# Shaping a nanobody against a DnaJ domain

The target is a DnaJ domain-containing protein from an Anaerolineae bacterium, and the sequence shown may be only one domain of it. The binding site combines helical residues (K26, F29, R30, A33, R34, K45, F52, R53, I56, Y59 and T60) with loop residues H37, D39, V40 and H42.

Target sequence: MLQDAKLDIAYKQLGLTRDAVEDDVKSAFRKLARECHPDVSHLPKEEAEHRFRAIIEAYTYIRTTNGW

The binder is a 120-residue nanobody, numbered sequentially rather than by an antibody scheme.

Starting sequence: QVQLQESGGGLVQAGGSLRLSCAASGRLSEFKILAWFRQTPGKEREFVAAILGIGDVELYADSVKGRLTISRGNAKNTVSLQMNVLKPDDTAVYYCAAKVFIYEGTYRYWGQGTQVTVSS

Predicted complex (target, then binder):
């Protein structure tokens, strides 16, 4: 299904698979946010912003899809 | 339409503690990031700490990790900065700042600042 493919992509963006539990998803998101956020990241600003946007979109999609 | 007001600044000896608060008026639910910056005369404003609206992720500048803690306050529409083991280098005007959209490149709203002075 299209929803399954988008969900798989979102989990992959967080370095996870679909069998990850809610706490694993939250932990992965928090770790990546601390690494990628432009105010704290050692990455070039444009790259940090791009990565940060991607993890926010992935986390948001997972939360809404699972009803968290 | 949105205003940020800092409080809690003051004079403290090195090794001491202070707790800063920032009260937001208006539509706080619109803010996706709340942050603290600081500035010494003649220098650019420096990021200190932020808290994200999503996931309540706390971010800290390397220079303050382990000594400063950002949190949402008990009162509605507040954010706090607990400052421990203060050093003379922490002397600055501390500003509360906010972004409405988490992807914004700049902080749109700023408070007036509160002075923190750490004496030797």
């Amino acid at each position: 299904m299209l929803q399954d493919a988008k969900l798989d992509i979102a989990y992959k963006q967080l370095g996870l698979t679909r069998d990850a539990v809610e706490d694993d998803v939250k932990s992965a998101f928090r770790k990546l946010a601390r690494e990628c956020h432009p105010d704290v990241s050692h990455l070039p600003k444009e790259e940090a912003e791009h990565r940060f946007r991607a993890i926010i979109e992935a986390y948001t999609y997972i939360r809404t899809t699972n009803g968290w | 339409q949105v205003q940020l007001q800092e409080s809690g600044g003051g004079l403290v000896q090195a090794g001491g503690s202070l707790r800063l608060s920032c009260a937001a008026s208006g539509r706080l639910s619109e803010f996706k990031i709340l942050a603290w910056f600081r500035q010494t005369p003649g220098k650019e404003r420096e990021f200190v700490a932020a808290i994200l609206g999503i996931g309540d992720v706390e971010l800290y500048a390397d220079s303050v990790k382990g000594r400063l803690t950002i949190s949402r306050g008990n009162a509605k529409n507040t954010v706090s900065l607990q400052m421990n083991v203060l050093k003379p280098d922490d002397t600055a005007v501390y500003y509360c700042a906010a972004k409405v959209f988490i992807y914004e490149g700049t902080y749109r709203y700023w408070g007036q600042g509160t002075q923190v002075t750490v004496s030797s």

Every structure and binding outcome here is a prediction, with no experiment behind it. Substitutions always refer to the binder, and each design is compared with the best so far, called the working design.

## CDR2 and CDR3 at the helices

The first design is Y103E, replacing a CDR3 tyrosine that rests against target R53 and I56. The Y103E form is predicted to grip the target about as tightly, and the starting sequence remains the working design. Glutamate only brushes R53, which suggests that the tyrosine's contacts contribute little.

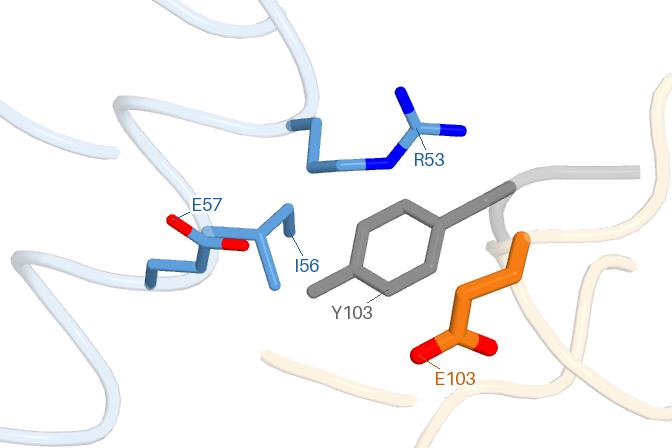
Y103E near target R53, I56 and E57, with the old side chain in gray, the new one in orange and target residues in blue. The close-ups each come from a single predicted structure, whose polar contacts are dashed; the text counts only contacts that most of the models share.

Next comes D56Q/V57D/G105V. In CDR2, D56 makes a backbone hydrogen bond with target R30, and V57 lies against target F29, R30 and A33. G105 in CDR3 grazes target K45 and E49. These substitutions seem to hurt predicted binding badly and are dropped. No reliable pose emerges. Burying a charge at position 57 is a plausible cause, though it is not tested alone.

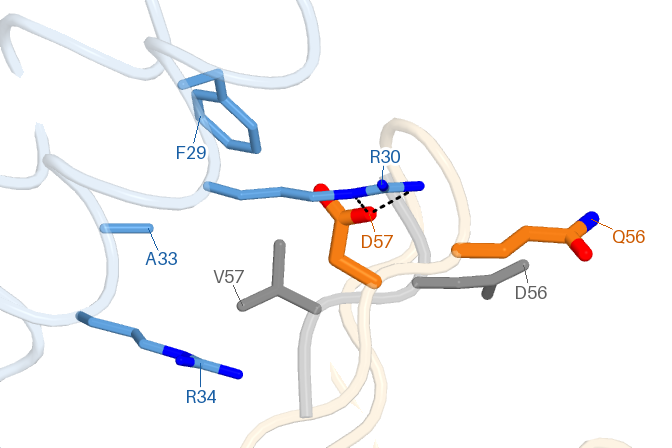
V57D and D56Q with target F29, R30, A33 and R34.

I33T/I54L/Y103L spans all three CDRs. I33 skims target H37, I54 sits against target F29 and Y59, and Y103 meets target R53 and I56. Introduced into this binder, the set is a predicted improvement and becomes the working design. T33 makes no lasting contact, L54 adds target I56 and R63, and L103 adds target F52. Framework D62 also gains a hydrogen bond to target H42. Better hydrophobic packing may help, but no single substitution can take the credit.

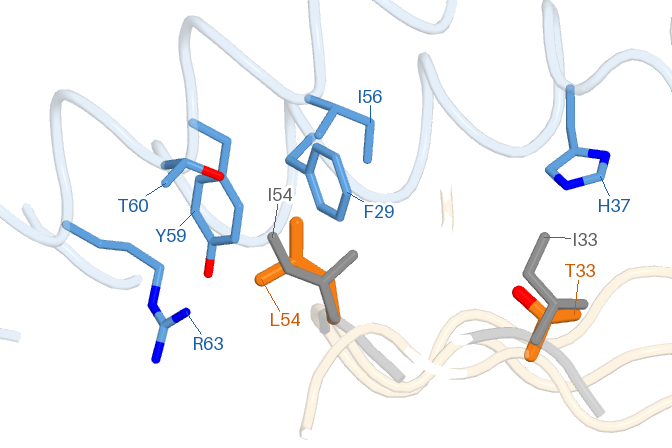
I54L and I33T with target F29, H37, I56, Y59, T60 and R63.

L54I restores the original isoleucine where leucine touches target F29, I56, Y59 and R63. It is a predicted gain for binding and is kept. Isoleucine contacts just F29 and Y59, so its shape may matter more than its reach. The earlier improvement therefore seems to come from I33T, Y103L or both.

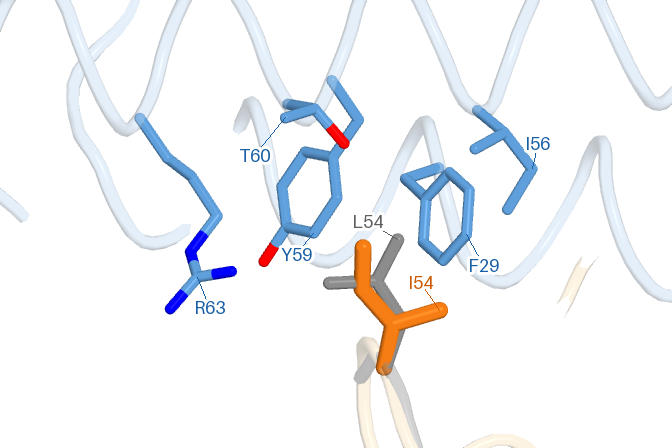
L54I with target F29, I56, Y59, T60 and R63.

L103W replaces the leucine nestled against target F52, R53 and I56. The expected effect on affinity is strongly detrimental, so leucine stays. Tryptophan retains only R53, probably because its rigid double ring cannot settle against the two hydrophobic residues.

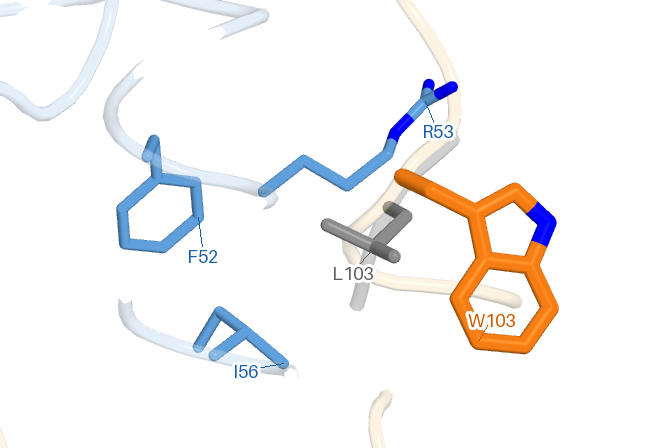
L103W with target F52, R53 and I56.

L52K/I54Y/V57Y changes three aliphatic CDR2 residues. L52 touches target H37 and F52, I54 touches target F29 and Y59, and V57 touches target F29, R30 and A33. Predicted binding is greatly weakened relative to the working design, which stands. The variant cannot be placed with confidence. A charge and two bulky rings may be too much for this closely packed surface.

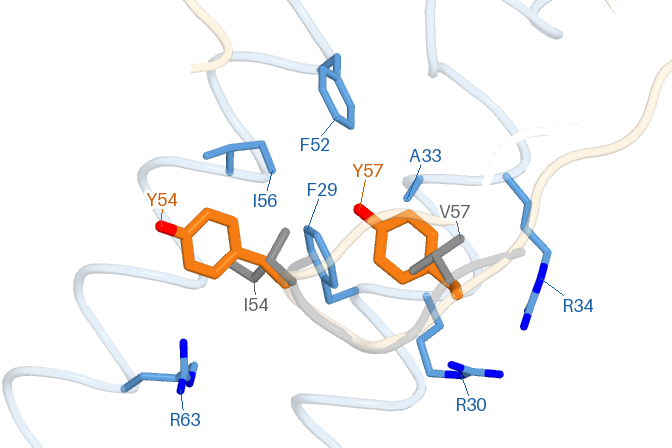
I54Y and V57Y, overlaid on the earlier design's pose, with target F29, R30, A33, R34, F52, I56 and R63.

L103Q puts a polar amide in place of the leucine contacting target F52, R53 and I56. This form is predicted to hold the target less tightly and is set aside. Glutamine loses F52 and only skims the other two. Taken with the tyrosine, glutamate and tryptophan results, this suggests that position 103 rewards a medium-sized hydrophobic side chain.

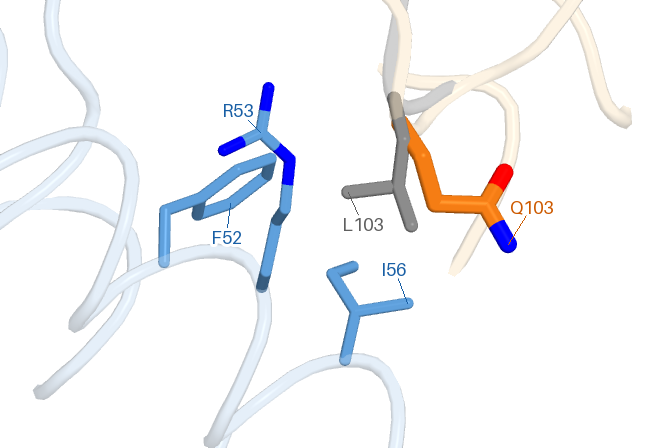
L103Q with target F52, R53 and I56.

## The CDR2 turn and its surroundings

In G53S/G55A/R108G, neither G53 nor R108 has a stable target contact, while G55 makes a backbone hydrogen bond with target R30. The combination seems neutral for predicted binding and is not adopted. A55 keeps that bond and adds contacts with target K26, F29 and Y59, while positions 53 and 108 stay out of contact. Binder L103 gains target P38, but binder I102 loses target I56, so gains and losses may cancel.

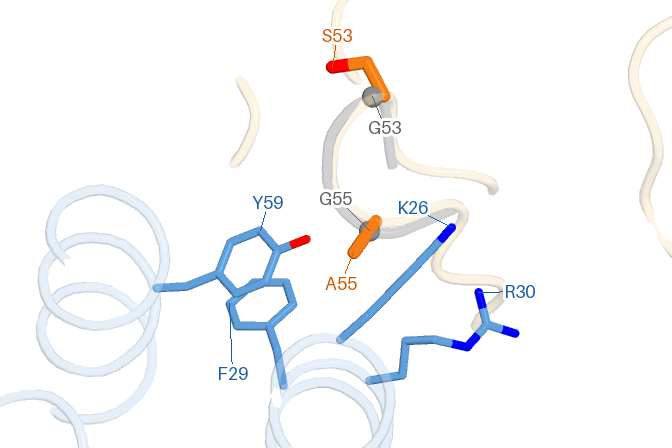
G55A and G53S with target K26, F29, R30 and Y59.

The next design is I54F/D56Y/V57D. I54 and V57 both lean on target F29, and D56 in the working design forms a salt bridge with target K26 as well as its backbone bond to R30. The set is a major setback for predicted binding and is discarded. It yields no trustworthy pose. Tyrosine cannot form the salt bridge, and aspartate again replaces a packed valine, so either could contribute.

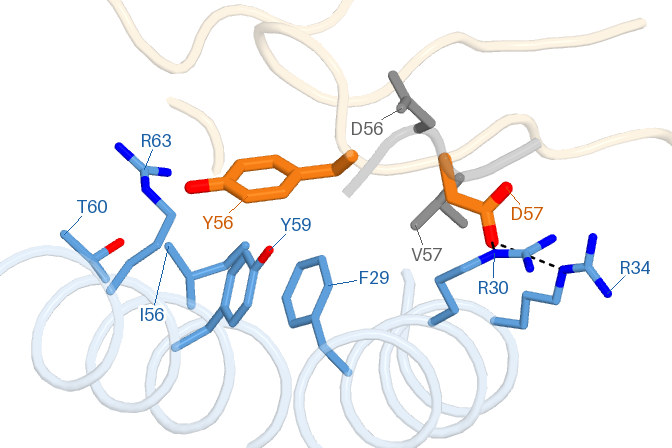
V57D and D56Y with target F29, R30, R34, I56, Y59, T60 and R63.

E30I/L34I/G53S alters two CDR1 residues and one in CDR2, none in sustained contact with the target. It is a computed gain for binding and becomes the working design. The new residues make no lasting contacts either, so contacts do not explain the result. An indirect effect on loop shape is possible.

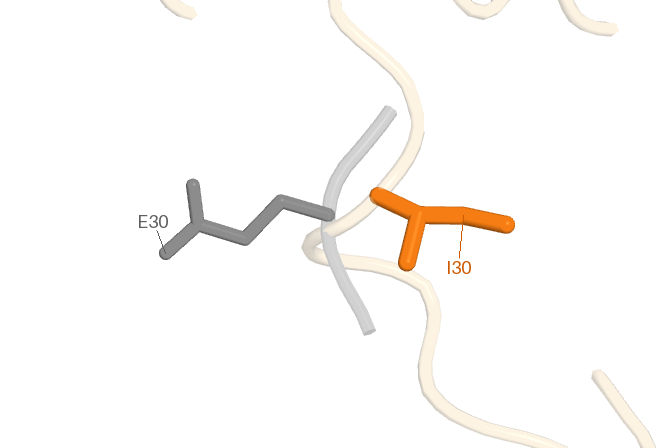
E30I, with no target residue close enough to be drawn.

I54W/G55V/E58W adds bulk along CDR2. I54 now touches target F29, I56 and Y59, G55 bonds to target R30 through the backbone, and E58 grazes target R30 and R34. The predicted effect on affinity is severely detrimental, and the working design is unchanged. W54 loses Y59, V55 keeps its bond and meets F29, and W58 only brushes R34. Binder D56 loses both its salt bridge and its backbone bond, and binder V57 loses target A33. The extra bulk probably pushes the loop out of position.

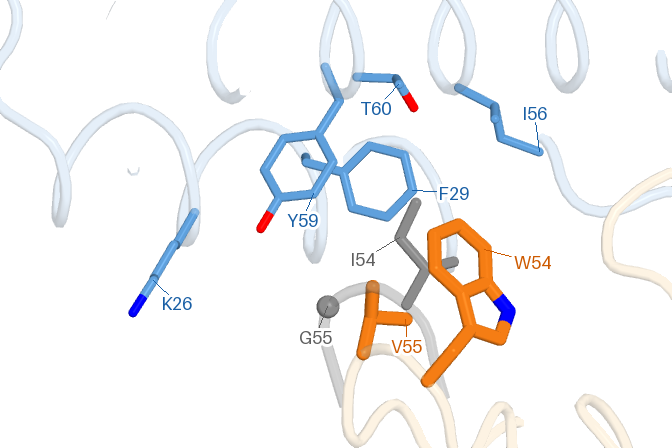
I54W and G55V with target K26, F29, I56, Y59 and T60.

I54Q/V57A/E58D acts on the same stretch, where I54 and V57 cover the patch around target F29 and E58 lies at its edge. Modelled binding is much weaker than for the working design, so none of these is kept. Q54 loses target I56, and A57 retains only target R30. D58 gains a salt bridge and a backbone hydrogen bond with target R34, while binder L52 and L59 pick up target F29 and A33, respectively. Yet D56 again loses its bonds to target K26 and R30. The new contacts apparently cannot repay these losses.

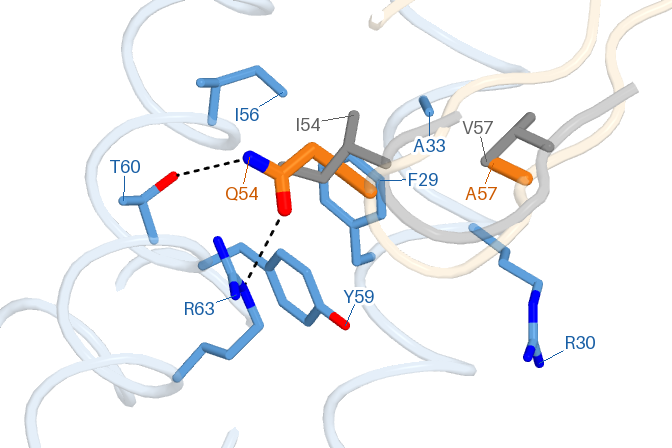
I54Q and V57A with target F29, R30, A33, I56, Y59, T60 and R63.

## Along CDR3 and across to CDR2

V100L lengthens a CDR3 residue with no regular target contact. The V100L form is expected to grip just about as tightly and is not carried forward. Leucine also stays clear of the target. Binder Y107 loses its packing against target D39, apparently at little cost.

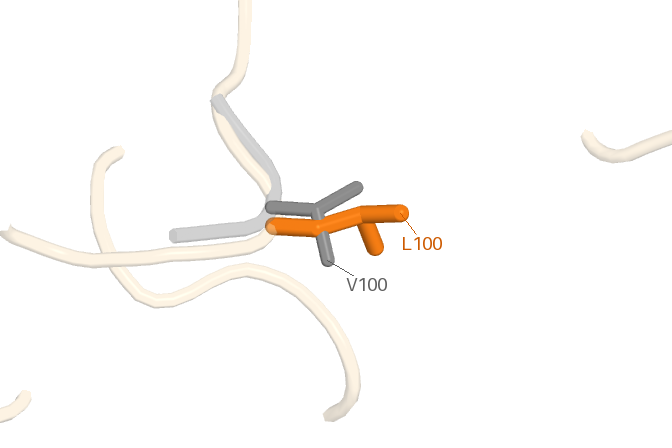
V100L, with no target residue near enough to be shown.

G105P stiffens CDR3 at a glycine that lightly touches target K45. It seems neutral for predicted binding, and glycine stays. Proline only grazes target K45 and E49, consistent with a peripheral position that does not need glycine's flexibility.

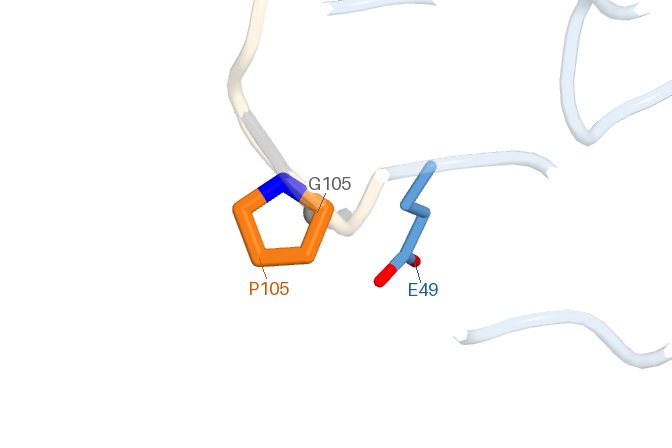
G105P beside target E49.

L52N/I54G/G105D changes that same glycine along with L52, which meets target H37 and F52, and I54, which meets target F29, I56 and Y59. Together they are a large predicted setback and are rejected. No dependable pose is found. Removing two hydrophobic side chains is a likely cause, although the aspartate may contribute.

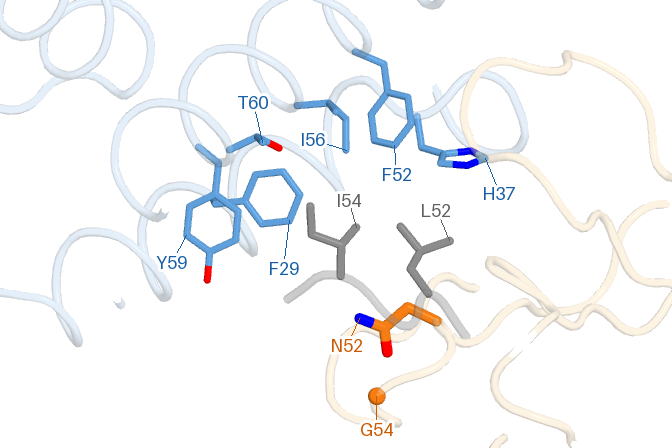
I54G and L52N, overlaid on the earlier design's pose, with target F29, H37, F52, I56, Y59 and T60.

L52Y/I102A/L103D changes three residues that all contact target F52. L52 also touches target H37, I102 touches target I56, and L103 touches target R53 and I56. The design is a heavy loss for predicted binding and is not kept. Its placement on the target is uncertain. Enlarging one residue, trimming another and charging the third probably dismantles the hydrophobic cluster around F52.

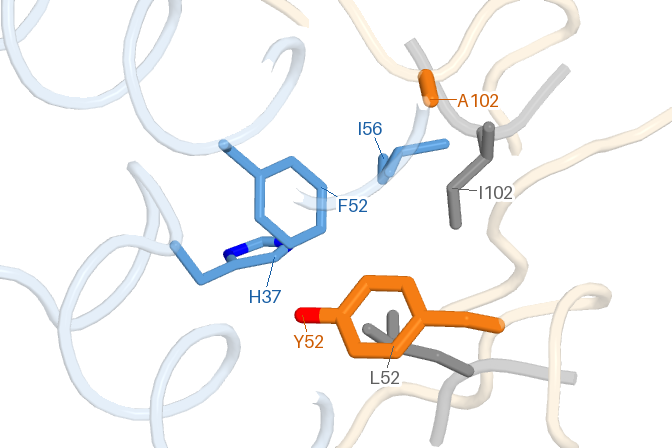
L52Y and I102A with target H37, F52 and I56.

## The interface as a whole

The best design carries E30I/I33T/L34I/G53S/Y103L. It is predicted to bind far better than the starting nanobody, with a confidently modelled interface.

Final sequence: QVQLQESGGGLVQAGGSLRLSCAASGRLSIFKTIAWFRQTPGKEREFVAAILSIGDVELYADSVKGRLTISRGNAKNTVSLQMNVLKPDDTAVYYCAAKVFILEGTYRYWGQGTQVTVSS

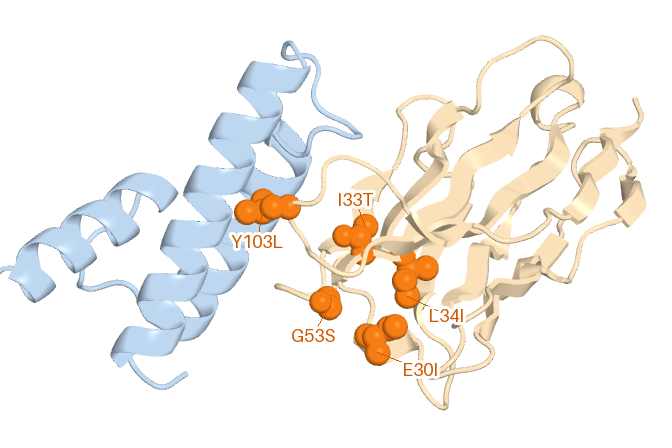
The final complex, with the target in pale blue, the binder in pale orange and side chains that differ from the start as orange spheres.

The predictions favor medium-sized aliphatic side chains over the target's hydrophobic helical surface. Binder I54 and V57 cover the F29 patch, while L52, I102 and L103 surround target F52. Single substitutions directly support isoleucine over leucine at 54, and leucine over glutamine or tryptophan at 103. Evidence for the other positions comes from combined changes.

Polar contacts frame this core. Binder G55 and D56 make backbone hydrogen bonds with target R30, and the acidic D56 pairs with target K26. At the target's loop, binder F47 and L59 rest against V40, Y107 hydrogen-bonds to D39, and D62 to H42, although these four binder residues are never varied.

Binder positions 100 and 105 tolerate the single changes tried, and residues outside the contact surface can still improve predicted binding. The predictions argue against putting large rings, charges, polar groups or very small residues in the aliphatic core, and against reshaping CDR2 in ways that pull D56 away from target K26 and R30.